Mutating an antibody Fv against a Niabella DUF3574 protein

The target was a DUF3574 domain-containing protein from Niabella, or possibly one domain of it.

Target sequence: MAVPKQIAAVMMAVALLAGCATTQRTDLYFGRNIPGGGQVTEQQWKAFSDSILTPAFSGGYTETDAQGKWLDPGIGKTITEDTKVVTVIGKRSAKRNKQLNRVTEAYINRFNQQAVLRVDGKVRQWFIMKKAIN

Starting Fv: VH: QVQLVQSGAEVKKPGSSVKVSCKASGYALEFFSTHWVRQAPGQGLEWMGWIFALEDATQYNEKFKGRVTITADKSTSTAYMELSSLRSEDTAVYYCARLSNLGNYWGQGTTVTVSS VL: DIQMTQSPSSLSASVGDRVTITCKASQNIRSMLAWYQQKPGKAPKSLISSASNLQSGVPSRFSGSGSGTDFTLTISSLQPEDFATYFCQQGYSRRRTFGQGTKVEIK

Modelled complex:
Amino acid sequence: MAVPKQIAAVMMAVALLAGCATTQRTDLYFGRNIPGGGQVTEQQWKAFSDSILTPAFSGGYTETDAQGKWLDPGIGKTITEDTKVVTVIGKRSAKRNKQLNRVTEAYINRFNQQAVLRVDGKVRQWFIMKKAIN
Amino acid sequence: QVQLVQSGAEVKKPGSSVKVSCKASGYALEFFSTHWVRQAPGQGLEWMGWIFALEDATQYNEKFKGRVTITADKSTSTAYMELSSLRSEDTAVYYCARLSNLGNYWGQGTTVTVSS
Amino acid sequence: DIQMTQSPSSLSASVGDRVTITCKASQNIRSMLAWYQQKPGKAPKSLISSASNLQSGVPSRFSGSGSGTDFTLTISSLQPEDFATYFCQQGYSRRRTFGQGTKVEIK
């Protein structure tokens, strides 16, 4: 069962258009508490960001220092956790999603995490630059 | 599918070294922690150490301090464990494993027999 | 080190029985516990991660529960292929520790 060349070409063109249709903001919440004790240090974070985040998101990403808070039902107390929030903005694609999954899995595995919170949203982006006169 | 395939059985003399390989397929080895665990005959499982190859991060069980070295080669998707100064008590099956809160996968094991 | 204590050390049961194995951690490990099945001469086979998450390809008769220090593996209807030794493993510390094992014999 050979797929006709016209159908294959249409499928390729449709995939390209679908991949370029939506600009997505993704926020990744990297909690810095390490199960079993200790925290991800700034030095460890820098090593992770340099070795994994920057290569995955070479077009740029933003880090924000934050604190996560929640009620631990087991002890009835508010837990506060230093958190790195990484914001990546780009066109939605299978390649981008694979990179997002890879970096979150790497963090979980490197620092023995249970999970990394990922939040996606549709956005518009553009760079505000000095306009050319004429 | 995730798969870990280890090198074959070895018979070693006391005082020598053994190096066991663990080839990973179905995933990018450097983004996961690879652990080494051994099991002596009729005994439980004993953790030896782990590596996170992308950062060359390692940790070893203090019991084996100075005798175990864990390495990885990203280009061949292969982790290695070398145990030196072998003793008869080191006779065991040695496993590599991808251990994570995202799931756990084990190699088939490598039998190492240390006898004179 | 985090000590993992399994109960019972062994048990005998018939095909169709409900089997319960417990694992107790020496400190709070949240839900960071895995269960393995091991048959003689074979590598451990992953059954459950994160206390209750069934690994792909594992029959639904296996289930896990618990958090904190007390954990349970349940086989709802024991099958002939389920005779094996079962181990728990804590994943809270990167230095993993294991229970001593529970041997399940089918009669």

The site combined a helical surface, including Ile52, Asn109 and Arg110, with loops carrying Pro35, Gly36 and Asn112 to Gln114. Target residues appear without a prefix, while H: and L: mark the binder's heavy and light chains, each numbered sequentially rather than by an antibody scheme. All structures and binding outcomes were computed, and none was measured. The starting Fv served as the first lead.

1. L:Ser31Gln/L:Tyr92Phe/L:Arg94Lys changed a serine that grazed Gln114, a tyrosine that lay against Pro35 and Gly36 with its backbone hydrogen-bonded to Asn112, and an arginine bonded to the Arg110 backbone. In silico, affinity declined relative to the current lead. The pose shifted: L:Phe92 met Gln114, L:Lys94 bonded to the Asn109 backbone, and L:Gln31 had no lasting partner. Losing the tyrosine's loop contacts may have contributed.

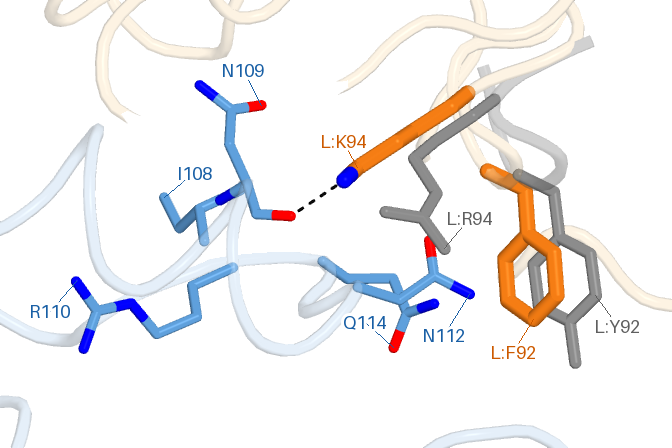
L:Arg94Lys and L:Tyr92Phe near Asn109, Arg110, Asn112 and Gln114, with the old binder laid onto the new pose, old side chains gray, new ones orange and target residues blue. Dashes in these pictures mark polar contacts in a single prediction; the text counts only contacts that most of the models share.

2. L:Arg96Lys replaced a CDR-L3 arginine hydrogen-bonded to Asn112. Bearing this mutation, the binder was predicted to bind about as strongly, and the current lead stayed. Lysine kept the bond, suggesting that one long, positively charged side chain could stand in for another.

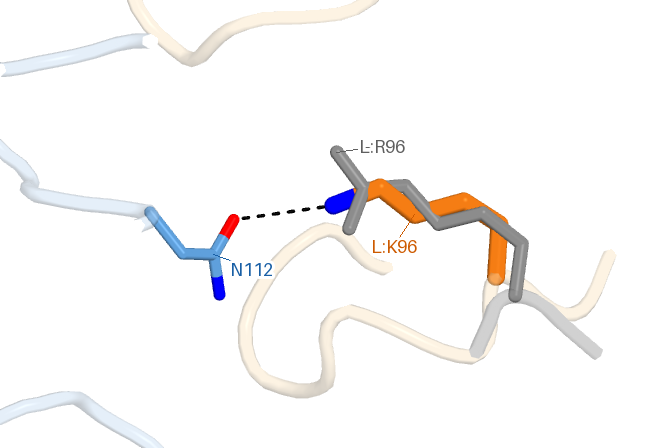
L:Arg96Lys beside target Asn112.

3. H:Phe31Tyr/L:Arg30Leu/L:Ser93Gly altered residues touching Ile52, Gln114 and, faintly, Asn112, respectively. Incorporating these mutations was predicted to reduce affinity sharply. The binder could not be placed reliably, so no contacts explained the loss.

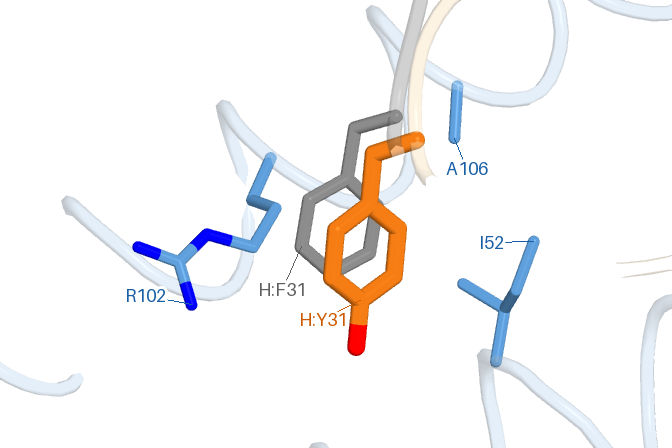
H:Phe31Tyr laid onto the earlier pose, near target Ile52, Arg102 and Ala106.

4. L:Met32Ala/L:Tyr92Gly/L:Arg94Tyr replaced the methionine resting on Pro35 and Gln114, the tyrosine over Pro35 and Gly36, and the arginine beside Arg110. Binding was expected to fall far below that of the current lead. No dependable pose emerged. Stripping two large side chains from around Pro35 plausibly cost nonpolar packing, although the new tyrosine could also have interfered.

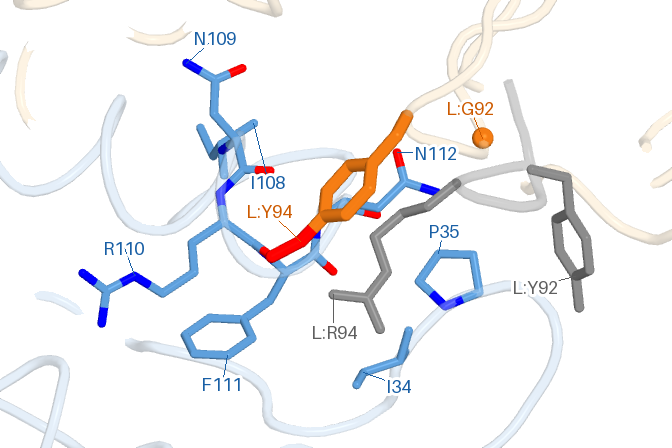
L:Arg94Tyr and L:Tyr92Gly with target Pro35, Arg110 and Asn112.

5. L:Arg96Thr exchanged the arginine bonded to Asn112 for a short, branched residue. Modelling indicated a greatly weakened interface, with no trustworthy pose. Since lysine had been tolerated, this position probably needed length, positive charge or both.

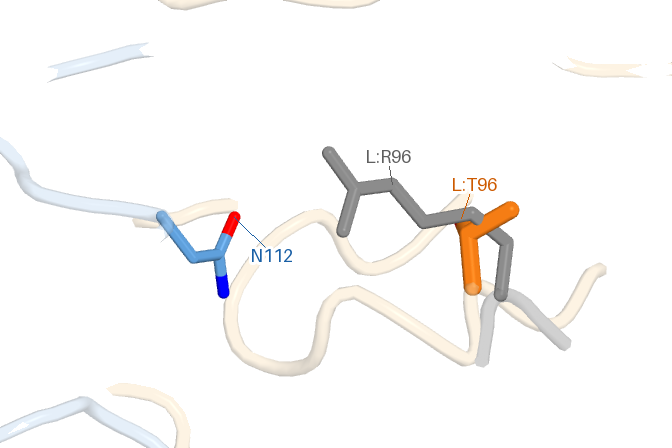
L:Arg96Thr laid onto the earlier pose, beside target Asn112.

6. L:Arg94Gln changed the CDR-L3 arginine that touched Asn112 and bonded to the Arg110 backbone, close to that residue's positive charge. Computed affinity improved, and this variant became the current lead. Glutamine kept both contacts, while H:Leu54 gained packing against Ser51 and H:Asn101 a hydrogen bond to Asn112. The neutral amide likely preserved the useful bond while removing repulsion between two arginines.

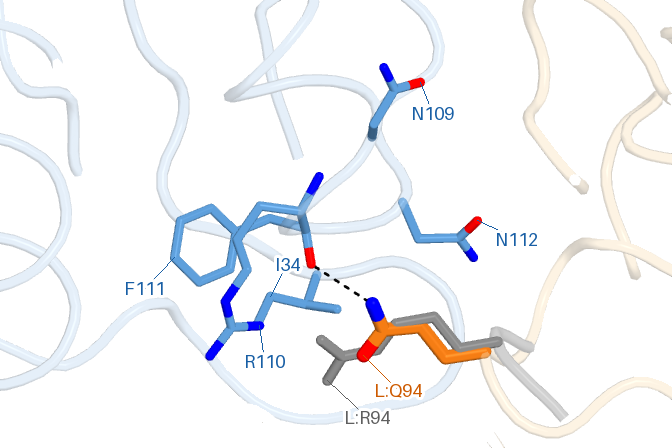
L:Arg94Gln among target Asn109, Arg110, Phe111 and Asn112.

7. H:Phe52Trp/H:Leu54Trp/L:Tyr92Ser altered the CDR-H2 phenylalanine against Ile52, Ala106 and Arg110, the leucine against Ser51 and Ile52, and the tyrosine over Pro35. With these mutations, the binder was predicted to bind far less strongly. Its placement was uncertain. Two tryptophans may have crowded the helices, or serine may have left the Pro35 loop uncovered.

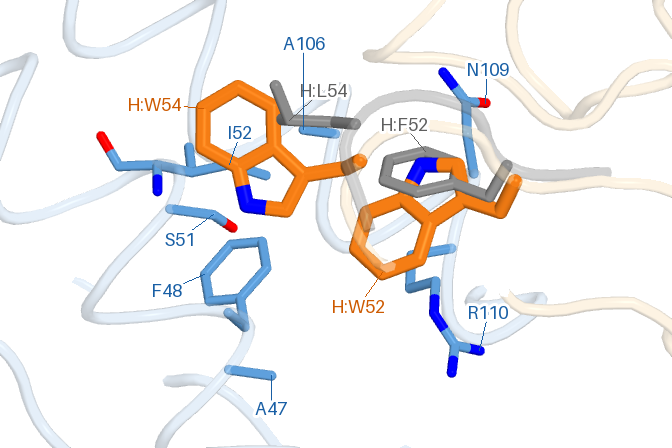
H:Phe52Trp and H:Leu54Trp laid onto the earlier pose, near target Ser51, Ile52, Ala106 and Arg110.

8. H:Phe31Glu/H:Ser100Lys/L:Ser93Trp replaced a ring lying against Ile52, Arg102 and Ala106, a serine hydrogen-bonded to Asn109, and another serine brushing Asn112. The combination cut predicted affinity severely and yielded no reliable pose. Putting charge against nonpolar Ile52 and Ala106 was one possible cause, and enlarging two small residues was another.

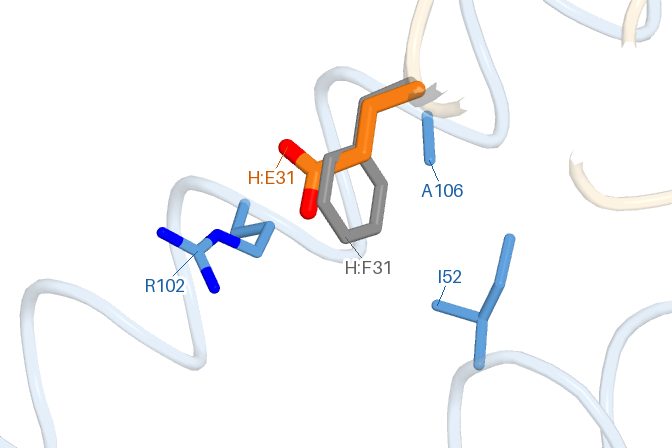
H:Phe31Glu laid onto the earlier pose, near target Ile52, Arg102 and Ala106.

9. H:Glu30Gln neutralized a CDR-H1 residue with no persistent target contact. Binding was expected to stay about level, and the current lead was retained. Glutamine also found no partner, which probably explained the indifference. The bond from H:Asn101 to Asn112 disappeared without evident cost.

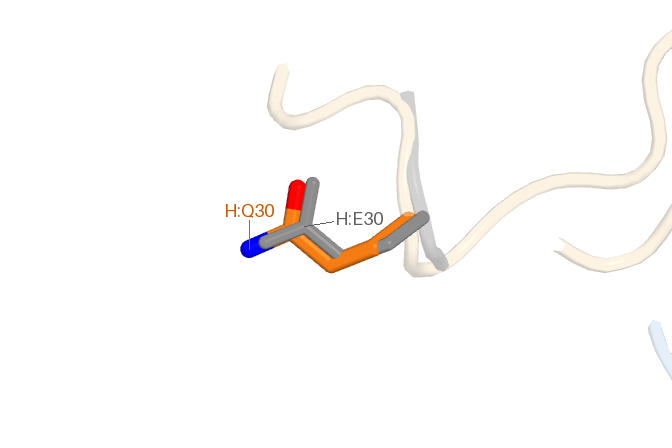
H:Glu30Gln, with no target residue close enough to draw.

10. H:Glu55Leu replaced the CDR-H2 glutamate that touched Ala47 and formed a salt bridge with Arg110. The modelled interface became much weaker, and no convincing pose remained. Because this mutation came alone, it pointed to the charge pair with Arg110, which leucine could not form, as a likely anchor.

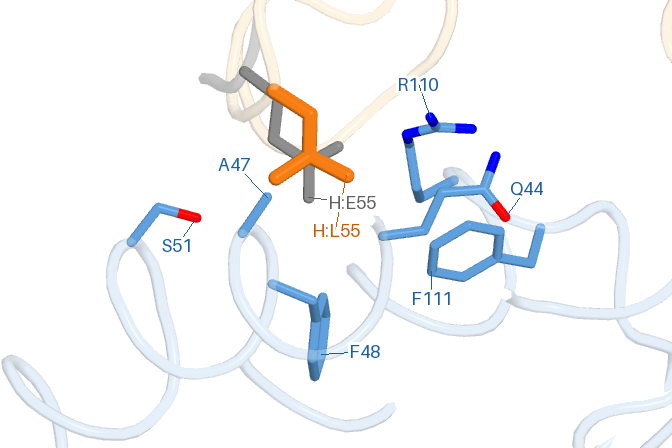
H:Glu55Leu laid onto the earlier pose, near target Ala47, Phe48 and Arg110.

11. H:Phe32Leu/H:Phe52Tyr/L:Gly91Val changed the ring on Asn109, the ring spanning Ile52, Ala106 and Arg110, and a glycine whose backbone bonded to Asn112. In silico, affinity fell below that of the current lead. H:Leu32 touched Ala106 and Asn109, but H:Tyr52 kept only Arg110, L:Val91 merely grazed Asn112, and H:Phe31 lost contacts. These losses apparently outweighed gains that included a salt bridge from H:Arg98 to Glu105.

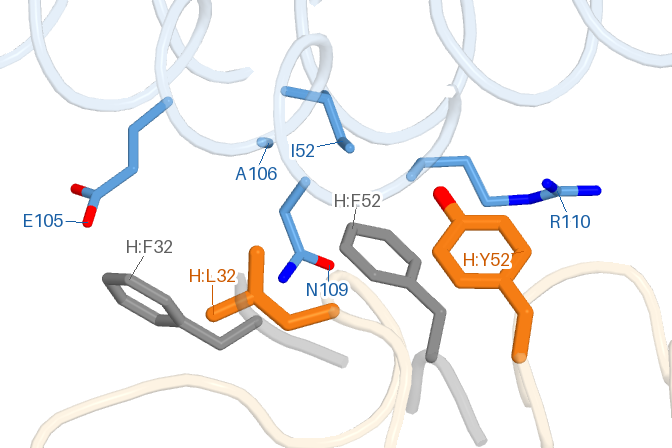
H:Phe52Tyr and H:Phe32Leu with target Ile52, Ala106, Asn109 and Arg110.

12. H:Phe52Leu/H:Leu54His/H:Glu55Asp remodelled the CDR-H2 residues covering Ser51, Ile52 and Ala106 and pairing with Arg110. Carrying these mutations, the binder was predicted to bind much more weakly. H:His54 hydrogen-bonded to Ser51, but H:Leu52 retained only Arg110 and H:Asp55 made no stable contact. Aspartate, one carbon shorter than glutamate, may have been unable to reach Arg110, though its effect was not isolated.

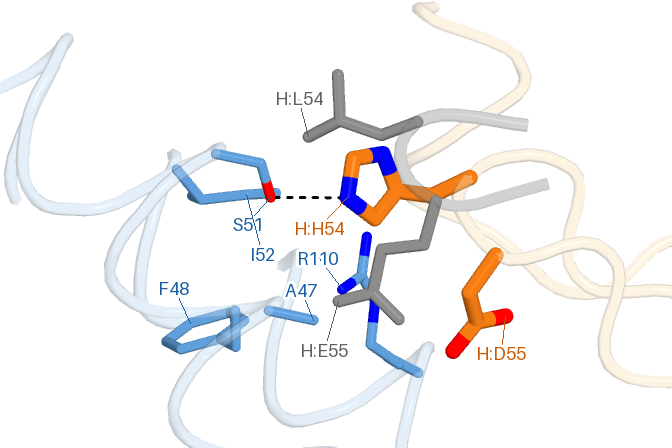
H:Leu54His and H:Glu55Asp with target Ala47, Ser51, Ile52 and Arg110.

13. H:Glu30Gln/H:Ser33Leu/L:Arg96Lys changed the unengaged glutamate, a CDR-H1 serine bonded to the Asn109 backbone, and the arginine bonded to Asn112. Incorporating them boosted predicted affinity, and all three entered the current lead. H:Leu33 settled against Arg110, while H:Gln30 and L:Lys96 had no lasting contacts. Those two mutations had each been neutral alone, so leucine, perhaps lying along the nonpolar stem of Arg110, was the likeliest contributor, although it was never tested singly. The gain came despite lost hydrogen bonds to Asn109 and Asn112.

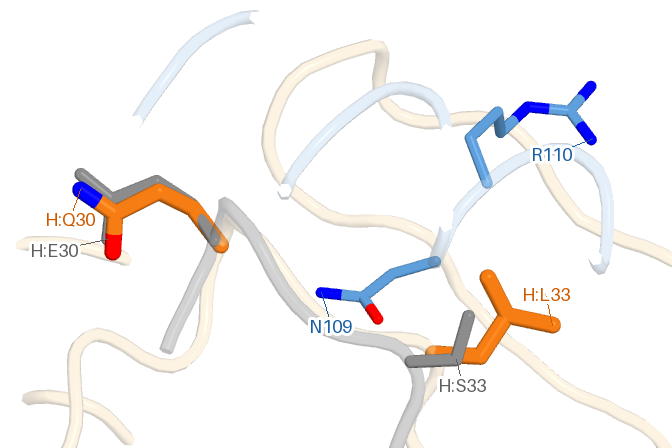
H:Ser33Leu and H:Glu30Gln, with target Asn109 and Arg110.

14. H:Ala28Glu/H:Asn101Ala/L:Asn53Thr altered a CDR-H3 asparagine, by then bonded to the Gln113 backbone, and two residues without regular target partners. Binding was expected to decrease relative to the current lead. H:Glu28 formed a salt bridge with Arg102, H:Ala101 touched Gln114, and L:Thr53 remained unengaged. The new charge pair seemingly did not repay the lost hydrogen bond and reduced CDR-H2 packing against Ala106 and Phe48.

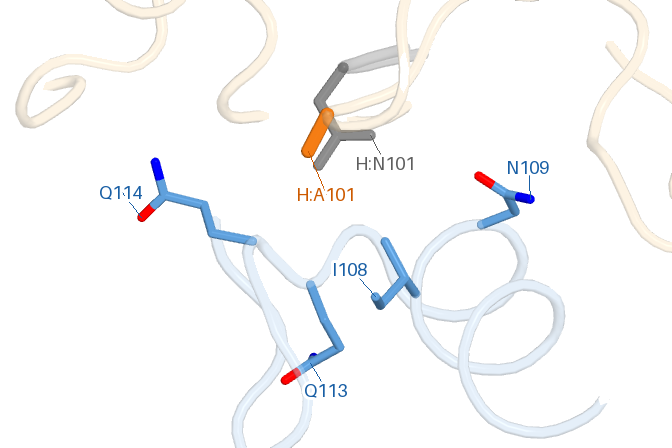
H:Asn101Ala near target Ile108, Asn109, Gln113 and Gln114.

15. H:Phe31Tyr/H:Ser100Lys/L:Gly91His replaced the ring on Ile52 and Arg102, a serine now just brushing Asn109, and the glycine bonded to Asn112. Modelling indicated a far weaker interface. H:Tyr31 kept the old contacts and added Ala106, but H:Lys100 found no steady partner, L:His91 lost the backbone bond, and H:Asn101 lost its bond to Gln113. Bulk at the two formerly small positions was a plausible cause.

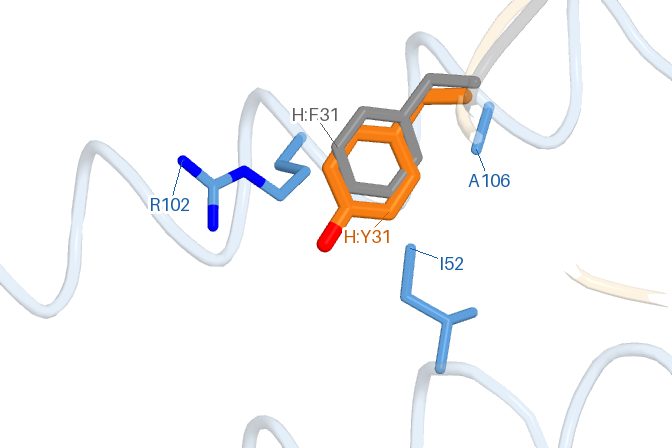
H:Phe31Tyr with target Ile52, Arg102 and Ala106.

The best design was variant 13, carrying H:Glu30Gln/H:Ser33Leu/L:Arg94Gln/L:Arg96Lys. It had a confidently modelled interface and was predicted to bind far better than the starting Fv.

Final Fv: VH: QVQLVQSGAEVKKPGSSVKVSCKASGYALQFFLTHWVRQAPGQGLEWMGWIFALEDATQYNEKFKGRVTITADKSTSTAYMELSSLRSEDTAVYYCARLSNLGNYWGQGTTVTVSS VL: DIQMTQSPSSLSASVGDRVTITCKASQNIRSMLAWYQQKPGKAPKSLISSASNLQSGVPSRFSGSGSGTDFTLTISSLQPEDFATYFCQQGYSQRKTFGQGTKVEIK

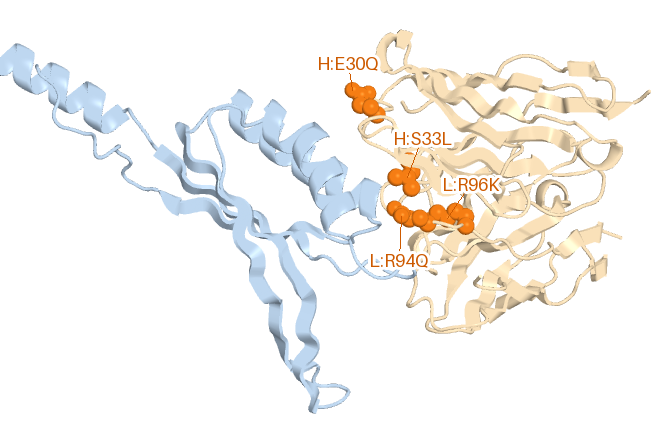
The final complex, with the target pale blue, the binder pale orange and side chains differing from the start as orange spheres.

Taken together, the predictions favored a binder built around target Arg110. H:Glu55 supplied the opposite charge, H:Leu33, H:Trp50 and H:Phe52 supplied nonpolar packing, and neutral L:Gln94 bonded to its backbone. Hydrophobic H:Phe31, H:Phe32 and H:Leu54 covered the neighbouring helical surface. At the target loops, the favored arrangement had L:Tyr92 over Pro35 and Gly36, the backbones of L:Gly91 and L:Tyr92 bonded to Asn112, and H:Asn101 bonded to the Gln113 backbone.

Single mutations argued for keeping the acid at H:Glu55, avoiding arginine in place of L:Gln94, and retaining a long, basic residue such as L:Lys96, even without a steady contact. Less certainly, because the mutations came in groups, the predictions disfavored enlarging L:Gly91 or H:Ser100 and replacing the rings of H:Phe31, H:Phe52 or L:Tyr92.